Designing a nanobody against a Bursaphelenchus protein

The target is a peptidase S8 pro-domain domain-containing protein from Bursaphelenchus, possibly just one domain of it.

Target sequence: MADQVTLKLKEADDNKAKEVAELYGFEVKGESFMESHYFLHYSNPSLTVEQKQTQLEQLNSDPFVHWAKSTSPKSV

Starting nanobody, numbered sequentially along the chain: QVQLQESGGGLVQAGGSLRLSCAASEHTIIKQNTGWFRQAPGKEREFVAAILRTGDSTYYADSVKGRFTISRDNAKRTQYLQMSSLKPEDTAVYYCAAVDPGYSIVDKDFISYWGQGTQVTVSS

Folding the sequences together gives this model.
């Protein structure tokens, strides 16, 4: 399971990105790379695959989140 | 092994206010996201409010937004839920909750430590 997630918020808000990430168990990495888009990592390396999937689904259900998708570090 | 102890529950009339407290047994609680859940009879335990480990960021379920305020006093290792404009549908057992770093605070299945619960009953 990839440890990186790409987040798009419904509106650009760097502080909201950090809050939403922390709320669901993620950490924002770096700056917004495009308006309303952020790279996140799972903050806890010990999560199971099932737990990672559950946290991603919860993040996607947040009212401020347009979408969030797991991304592979090798998919550049 | 964090121990959490709620207090401040009771019976209150609709429109009234109540303040819940949750004391933690260990200092490490101040480095954790913490919050409150509640469970009404016949319902699943549901998220109410969270305060992030930074101490300033708070998040609320839509059903309580604007009426409830979560806060934390790190020196006392205590978090509070100030409940105002209480409604009969707020009647529930309220649980203090904390998660180990990197777990979601909004999902009951990810909670690392639960309190014993305190009953809040709102009469109409």
């Amino acid at each position: 399971m990839a440890d990186q997630v790409t987040l798009k918020l419904k509106e650009a808000d760097d502080n909201k990105a950090k809050e939403v990430a922390e709320l669901y168990g993620f950490e924002v990495k770096g700056e917004s790379f495009m308006e309303s888009h952020y790279f996140l990592h799972y903050s806890n390396p010990s999560l199971t695959v099932e737990q990672k999937q559950t946290q991603l689904e919860q993040l996607n259900s947040d009212p401020f989140v347009h979408w969030a998708k797991s991304t592979s570090p090798k998919s550049v | 092994q964090v121990q959490l102890q709620e207090s401040g529950g009771g019976l209150v009339q609709a429109g009234g206010s109540l303040r819940l407290s949750c004391a933690a047994s260990e200092h490490t609680i101040i480095k954790q996201n913490t919050g409150w859940f509640r469970q009404a009879p016949g319902k699943e335990r549901e998220f109410v409010a969270a305060i992030l480990r930074t101490g300033d960021s708070t998040y609320y379920a839509d059903s309580v937004k604007g009426r409830f305020t979560i806060s934390r006093d790190n020196a006392k290792r205590t978090q509070y839920l100030q409940m105002s404009s209480l409604k009969p549908e707020d009647t529930a057992v309220y649980y203090c909750a904390a998660v180990d770093p990197g777990y979601s605070i909004v999902d009951k299945d990810f909670i690392s430590y639960w309190g014993q619960g305190t009953q809040v009953t709102v009469s109409s």

All structures and effects on binding described here are a prediction model's estimates, and none has been measured.

1. Q: What happens with lysine in place of the nanobody's Asn33 (CDR1) and valine in place of Ile105 (CDR3)? Asn33 rests against target Glu22 and hydrogen-bonds to its backbone, while Ile105 lies against target Leu23 and shares a backbone hydrogen bond with it. A: The pair is predicted to be harmful, so the starting design remains the reference, the best so far. No reliable binding pose emerges, and neither replacement can be blamed separately.

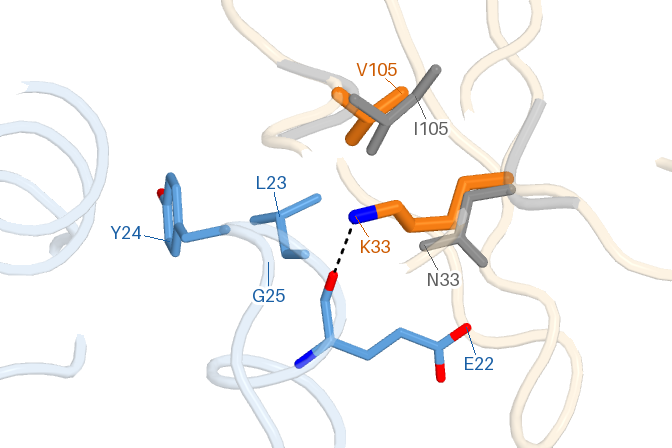
Lysine at 33 and valine at 105 near target Glu22, Leu23, Tyr24 and Gly25, with old side chains gray, new ones orange and target residues blue. Throughout, dashed lines are the polar contacts of just the one model drawn; only those that persist from model to model count as bonds in the text.

2. Q: How does threonine fare in place of Ser104? This CDR3 serine sits against target Tyr24 and Gln55, hydrogen-bonding to Gln55 through its backbone and also to Gln58. A: It is predicted to be highly advantageous, and this design becomes the reference. Threonine keeps the Tyr24 and Gln55 contacts but bonds to the target's Leu23 backbone instead of Gln58, while the nanobody's Tyr103 loses its bond to target Asn44. The added methyl group probably fills the site better without sacrificing the hydroxyl.

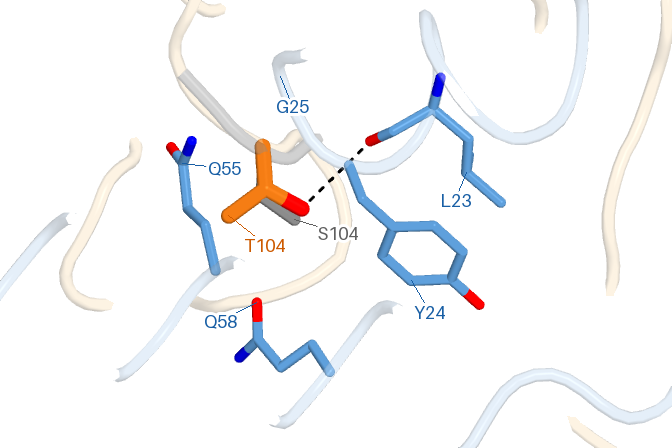
Threonine at 104 with target Leu23, Tyr24, Gly25, Gln55 and Gln58.

3. Q: What about glutamate in place of Pro101, a CDR3 residue whose backbone hydrogen-bonds to target Asn44? A: The replacement is predicted to be harmless but brings no gain, and the reference stands. The same bond persists, presumably because it does not depend on the side chain.

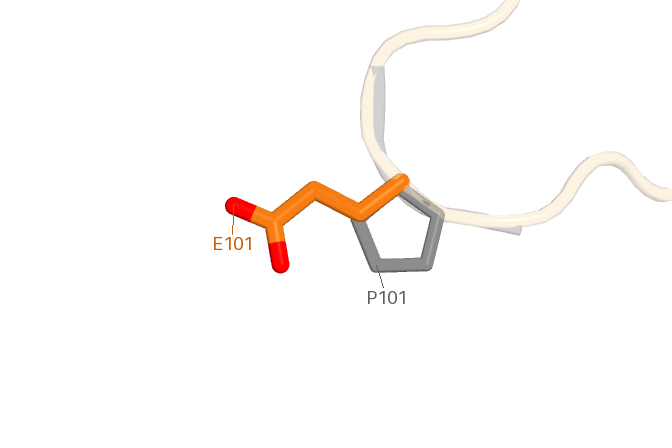
Glutamate at 101, with no target residue near enough to be drawn.

4. Q: What does tyrosine do in place of Asn33, which hydrogen-bonds to the backbone of target Glu22? A: It is predicted to be very damaging and is dropped. Tyrosine touches and hydrogen-bonds to Glu22, and the nanobody's Tyr103 regains its bond to target Asn44, so the contacts do not explain the loss. The short asparagine's bond to the target backbone may be hard to substitute.

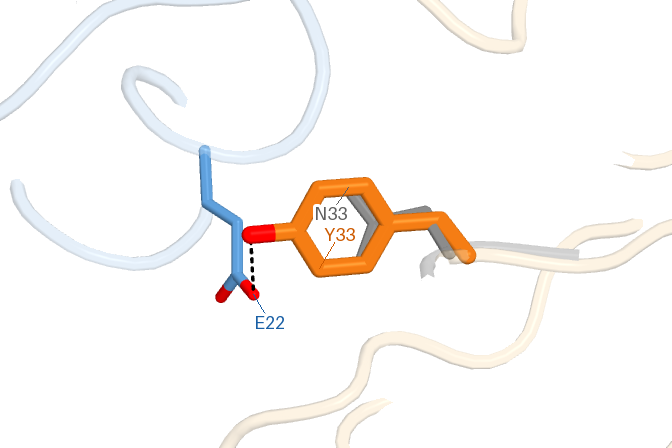
Tyrosine at 33 beside target Glu22.

5. Q: What follows from histidine in place of Leu52 (CDR2) and lysine in place of Pro101? Leu52 lies against Glu19, Glu22 and Leu23 of a target helix, and Pro101 has its backbone bond to target Asn44. A: Together they are predicted to be helpful, and both enter the reference. His52 keeps leucine's contacts and adds a hydrogen bond to Glu22, while Lys101 gives up Asn44 and grazes target Glu27. Among other shifts, the nanobody's Ser57 gains a bond to target Lys16, and its Thr54 loses one to Glu22. Both new side chains plausibly suit their acidic neighbours, but the credit cannot be divided.

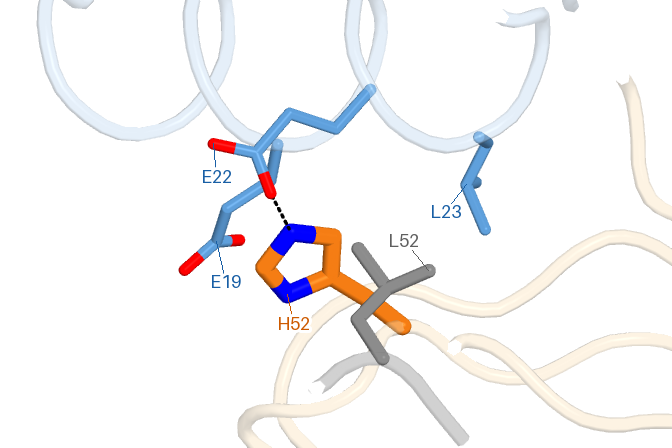
Histidine at 52 with target Glu19, Glu22 and Leu23.

6. Q: How does the design respond to aspartate in place of Asn33 and tyrosine in place of Arg53 (CDR2)? Asn33 bonds to the target's Glu22 backbone and touches Leu23, and Arg53 forms a salt bridge with Glu22. A: This combination is predicted to be severely harmful and is not kept. The model finds no dependable pose. Adding a negative charge and removing a positive one beside a glutamate is a likely cause, though either replacement could dominate.

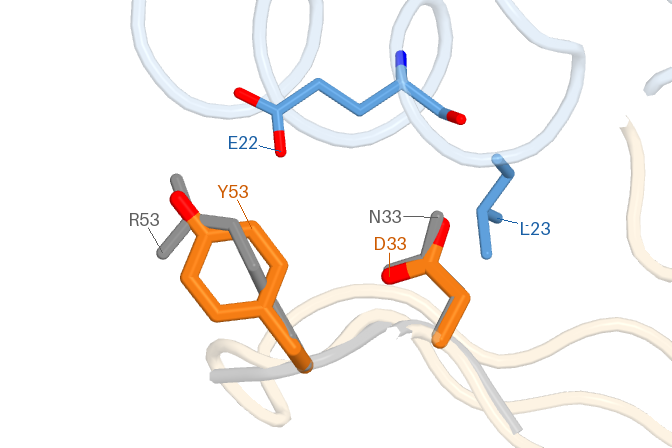
Aspartate at 33 and tyrosine at 53, overlaid on the reference's pose, with target Glu22 and Leu23.

7. Q: What is the effect of arginine in place of His52, which contacts target Glu19, Glu22 and Leu23 and hydrogen-bonds to Glu22? A: Arginine is predicted to be highly damaging, so histidine stays. The nanobody can no longer be placed with confidence. Although a positive charge should suit the glutamates, arginine may be too long for a space that accepts leucine and histidine.

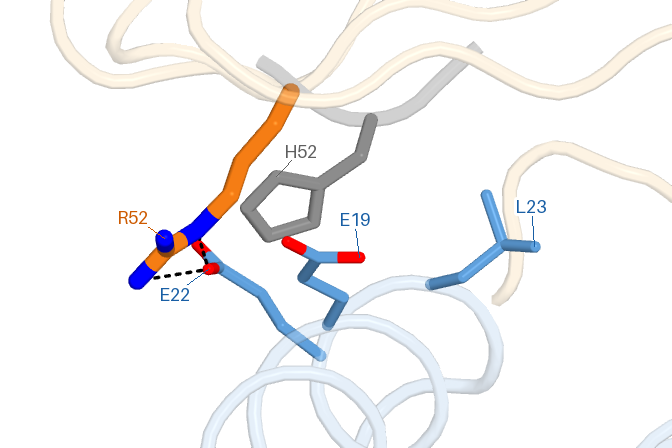
Arginine at 52 with target Glu19, Glu22 and Leu23.

8. Q: How does histidine do in place of Thr104? In the present reference, threonine nestles against target Tyr24 and Gln55, with a backbone bond to Gln55 and a hydrogen bond to Gln58. A: The reference is retained, as histidine is predicted to be very harmful. No trustworthy pose is found, which suggests that a ring crowds a site suited to serine and threonine.

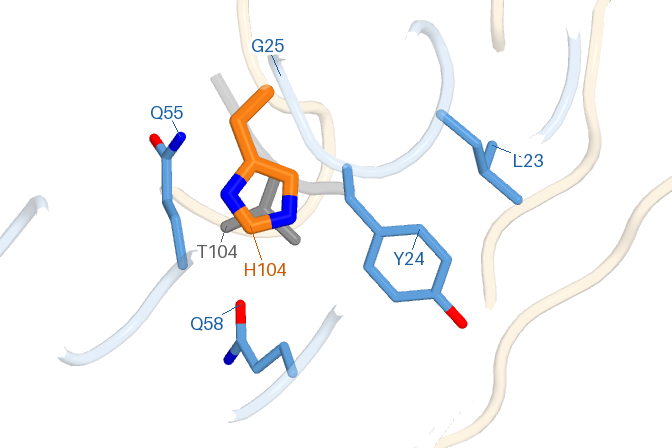
Histidine at 104 with target Leu23, Tyr24, Gly25, Gln55 and Gln58.

9. Q: What comes of asparagine in place of Ser57 (CDR2) and arginine in place of Tyr103 (CDR3)? Ser57 hydrogen-bonds to target Lys16 and Glu19 and rests on the latter, while Tyr103 bonds to target Asn44 and leans on Leu47. A: The pair is predicted to be tolerated, without improving on the reference, and is not carried forward. Asn57 merely touches Glu19, and Arg103 brushes target Leu23, Gly25, Asn44, Leu47 and Gln55. The lost hydrogen bonds may be dispensable, or the two replacements may offset each other.

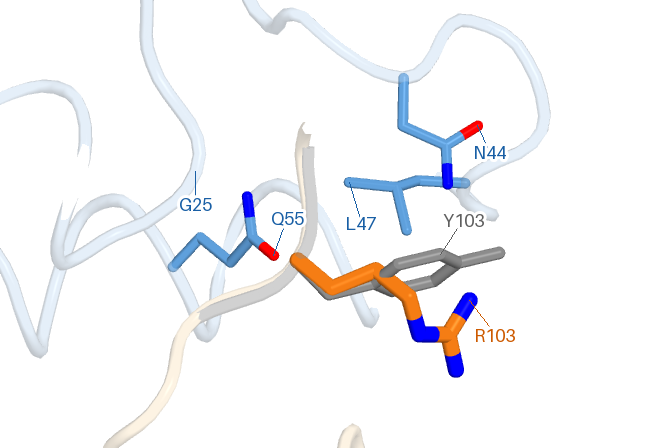
Arginine at 103 with target Gly25, Asn44, Leu47 and Gln55.

10. Q: What happens with arginine in place of Thr104, the neighbour of target Tyr24, Gln55 and Gln58? A: It is predicted to be severely damaging, and threonine remains. The binding pose becomes uncertain. Arginine can donate hydrogen bonds, but probably has too little room between these target helices.

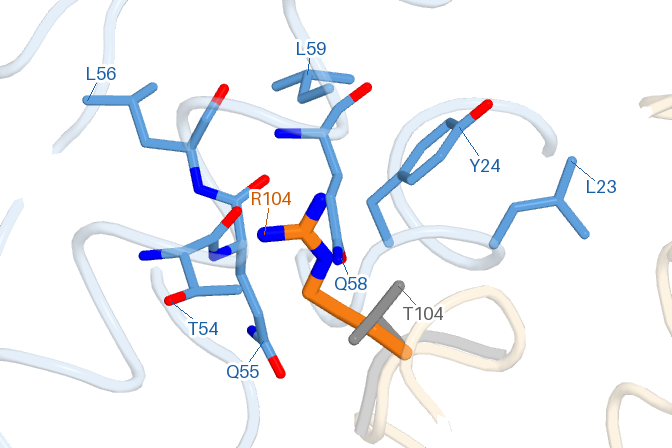
Arginine at 104, overlaid on the reference's pose, with target Leu23, Tyr24, Thr54, Gln55, Leu56, Gln58 and Leu59.

11. Q: What about tyrosine in place of Arg53 together with leucine in place of Thr104? Arg53 supplies the salt bridge to target Glu22, and Thr104 contacts target Tyr24, Gln55 and Gln58. A: The two are predicted to be very harmful, leaving the reference unchanged. No convincing pose results. Losing the salt bridge could be responsible, as could a larger side chain with no hydroxyl at 104.

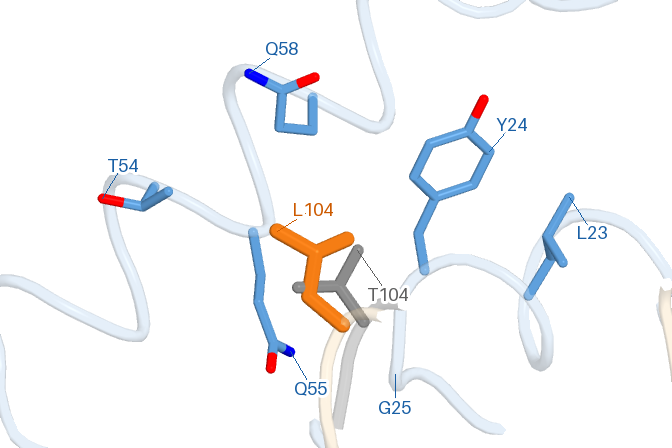
Leucine at 104 with target Leu23, Tyr24, Gly25, Thr54, Gln55 and Gln58.

12. Q: What does valine do in place of Ile51, a CDR2 residue that only grazes target Leu23? A: Valine is predicted to be harmless, with no advantage, so isoleucine stays. The faint contact is unchanged, suggesting that this side chain contributes little to the interface.

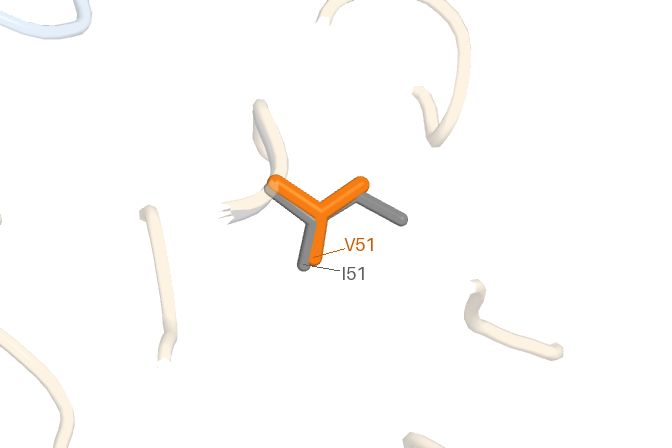
Valine at 51, with no target residue near enough to be drawn.

13. Q: How does asparagine fare in place of Lys101, which lightly touches target Glu27? A: It is predicted to be strongly damaging, and lysine is kept. Asn101 makes no consistent contact with the target. Lost attraction to Glu27 may contribute, but glutamate was as acceptable as proline here in an earlier reference, so charge alone is an incomplete explanation.

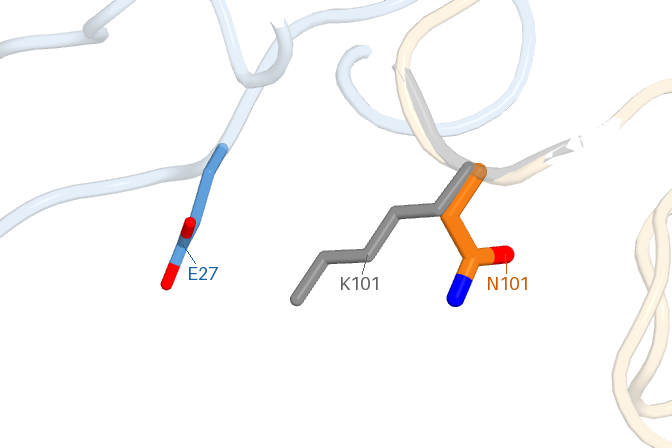
Asparagine at 101 near target Glu27.

14. Q: What follows from tyrosine in place of Phe110, whose ring in CDR3 lies on target Gln51, Thr54 and Gln55? A: This replacement is predicted to be very harmful and is discarded. Tyr110 retains only Gln51. The nanobody's Thr104 swaps its bonds to target Gln55 and Gln58 for one to the Leu23 backbone, its Tyr103 leaves target Leu47, and its Tyr59 gains target Tyr24 and Ser61. The extra hydroxyl seems to unseat the ring and shift the loop.

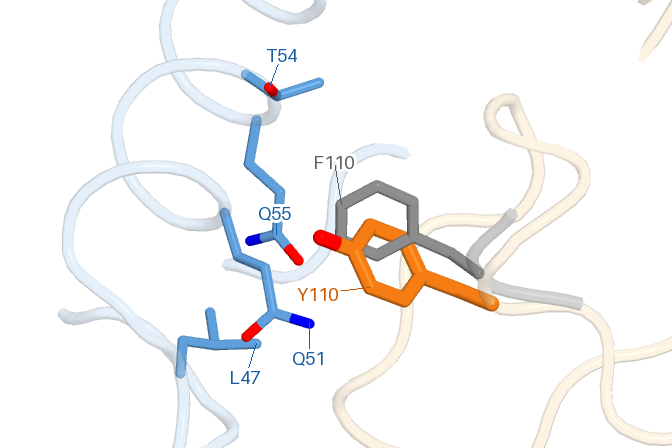
Tyrosine at 110 with target Leu47, Gln51, Thr54 and Gln55.

15. Q: What is the effect of tyrosine in place of Ser57, which touches target Glu19 and hydrogen-bonds to it and to Lys16? A: Tyrosine is predicted to be advantageous and joins the reference. Its ring lies against target Lys16, Glu19, Val20, Leu23 and Phe64, and it hydrogen-bonds to Asp62. The nanobody's His52 loses touch with Leu23, while its Lys101 reaches target Ser43. The ring probably covers a partly hydrophobic patch that serine and asparagine are too small to fill.

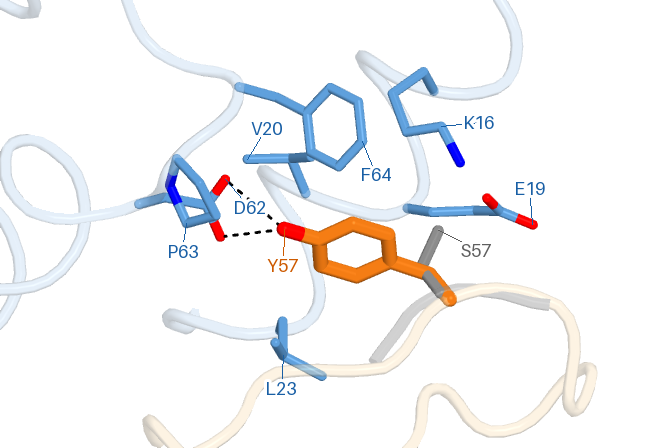
Tyrosine at 57 with target Lys16, Glu19, Val20, Leu23, Asp62, Pro63 and Phe64.

16. Q: How does asparagine do in place of Asp107, a CDR3 residue that hydrogen-bonds to target Gln58? A: It is predicted to be harmful, so aspartate stays. Asn107 only skims target Thr54 and Gln58, perhaps because a neutral amide accepts a hydrogen bond less strongly than a carboxylate.

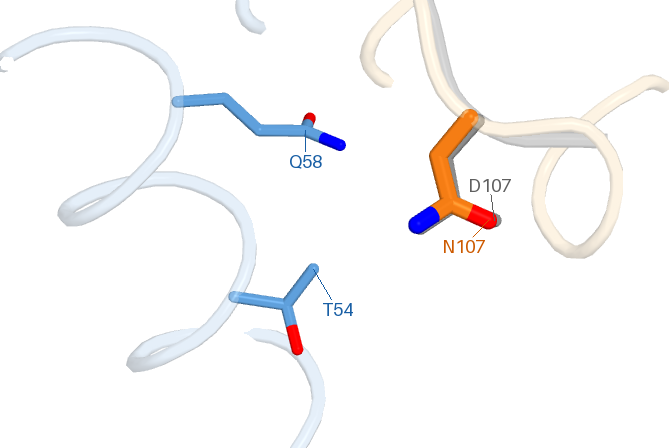
Asparagine at 107 with target Thr54 and Gln58.

The best design overall is design 15, which carries His52, Tyr57, Lys101 and Thr104. It has a confidently modelled interface and is predicted to bind far better than the starting nanobody.

Final sequence: QVQLQESGGGLVQAGGSLRLSCAASEHTIIKQNTGWFRQAPGKEREFVAAIHRTGDYTYYADSVKGRFTISRDNAKRTQYLQMSSLKPEDTAVYYCAAVDKGYTIVDKDFISYWGQGTQVTVSS

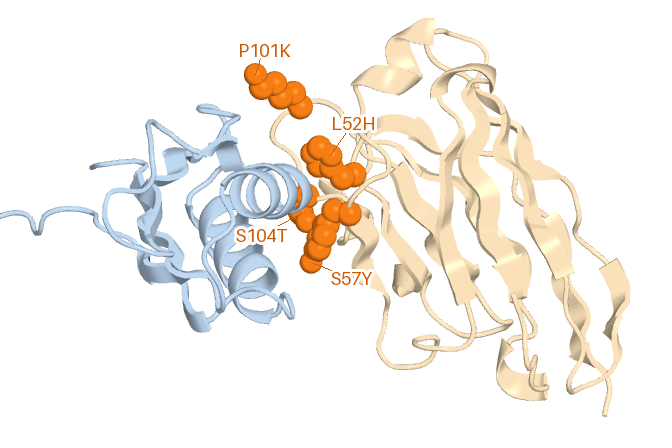
The whole final complex, with the target pale blue, the nanobody pale orange and the side chains that differ from the start as orange spheres.

Along the target helix bearing Glu19, Glu22 and Leu23, the predictions favor a short amide at nanobody position 33 and a medium-sized side chain such as histidine at 52. Arg53 supplies a salt bridge and Ile105 a backbone bond, though neither is replaced alone. Tyrosine suits 57, where it covers target Val20, Leu23 and Phe64, and lysine suits 101, where it forms a salt bridge with target Glu27 in the final model.

Against target Tyr24 and the helix running from Gln51 to Gln58, the predictions favor a small hydroxyl-bearing residue at 104, preferably threonine, along with aspartate at 107 and phenylalanine at 110. Position 51 appears more forgiving, as perhaps does 103. The replacements to avoid, by these predictions, are tyrosine at 33 or 110, arginine at 52, asparagine at 101 or 107, and bulky side chains at 104.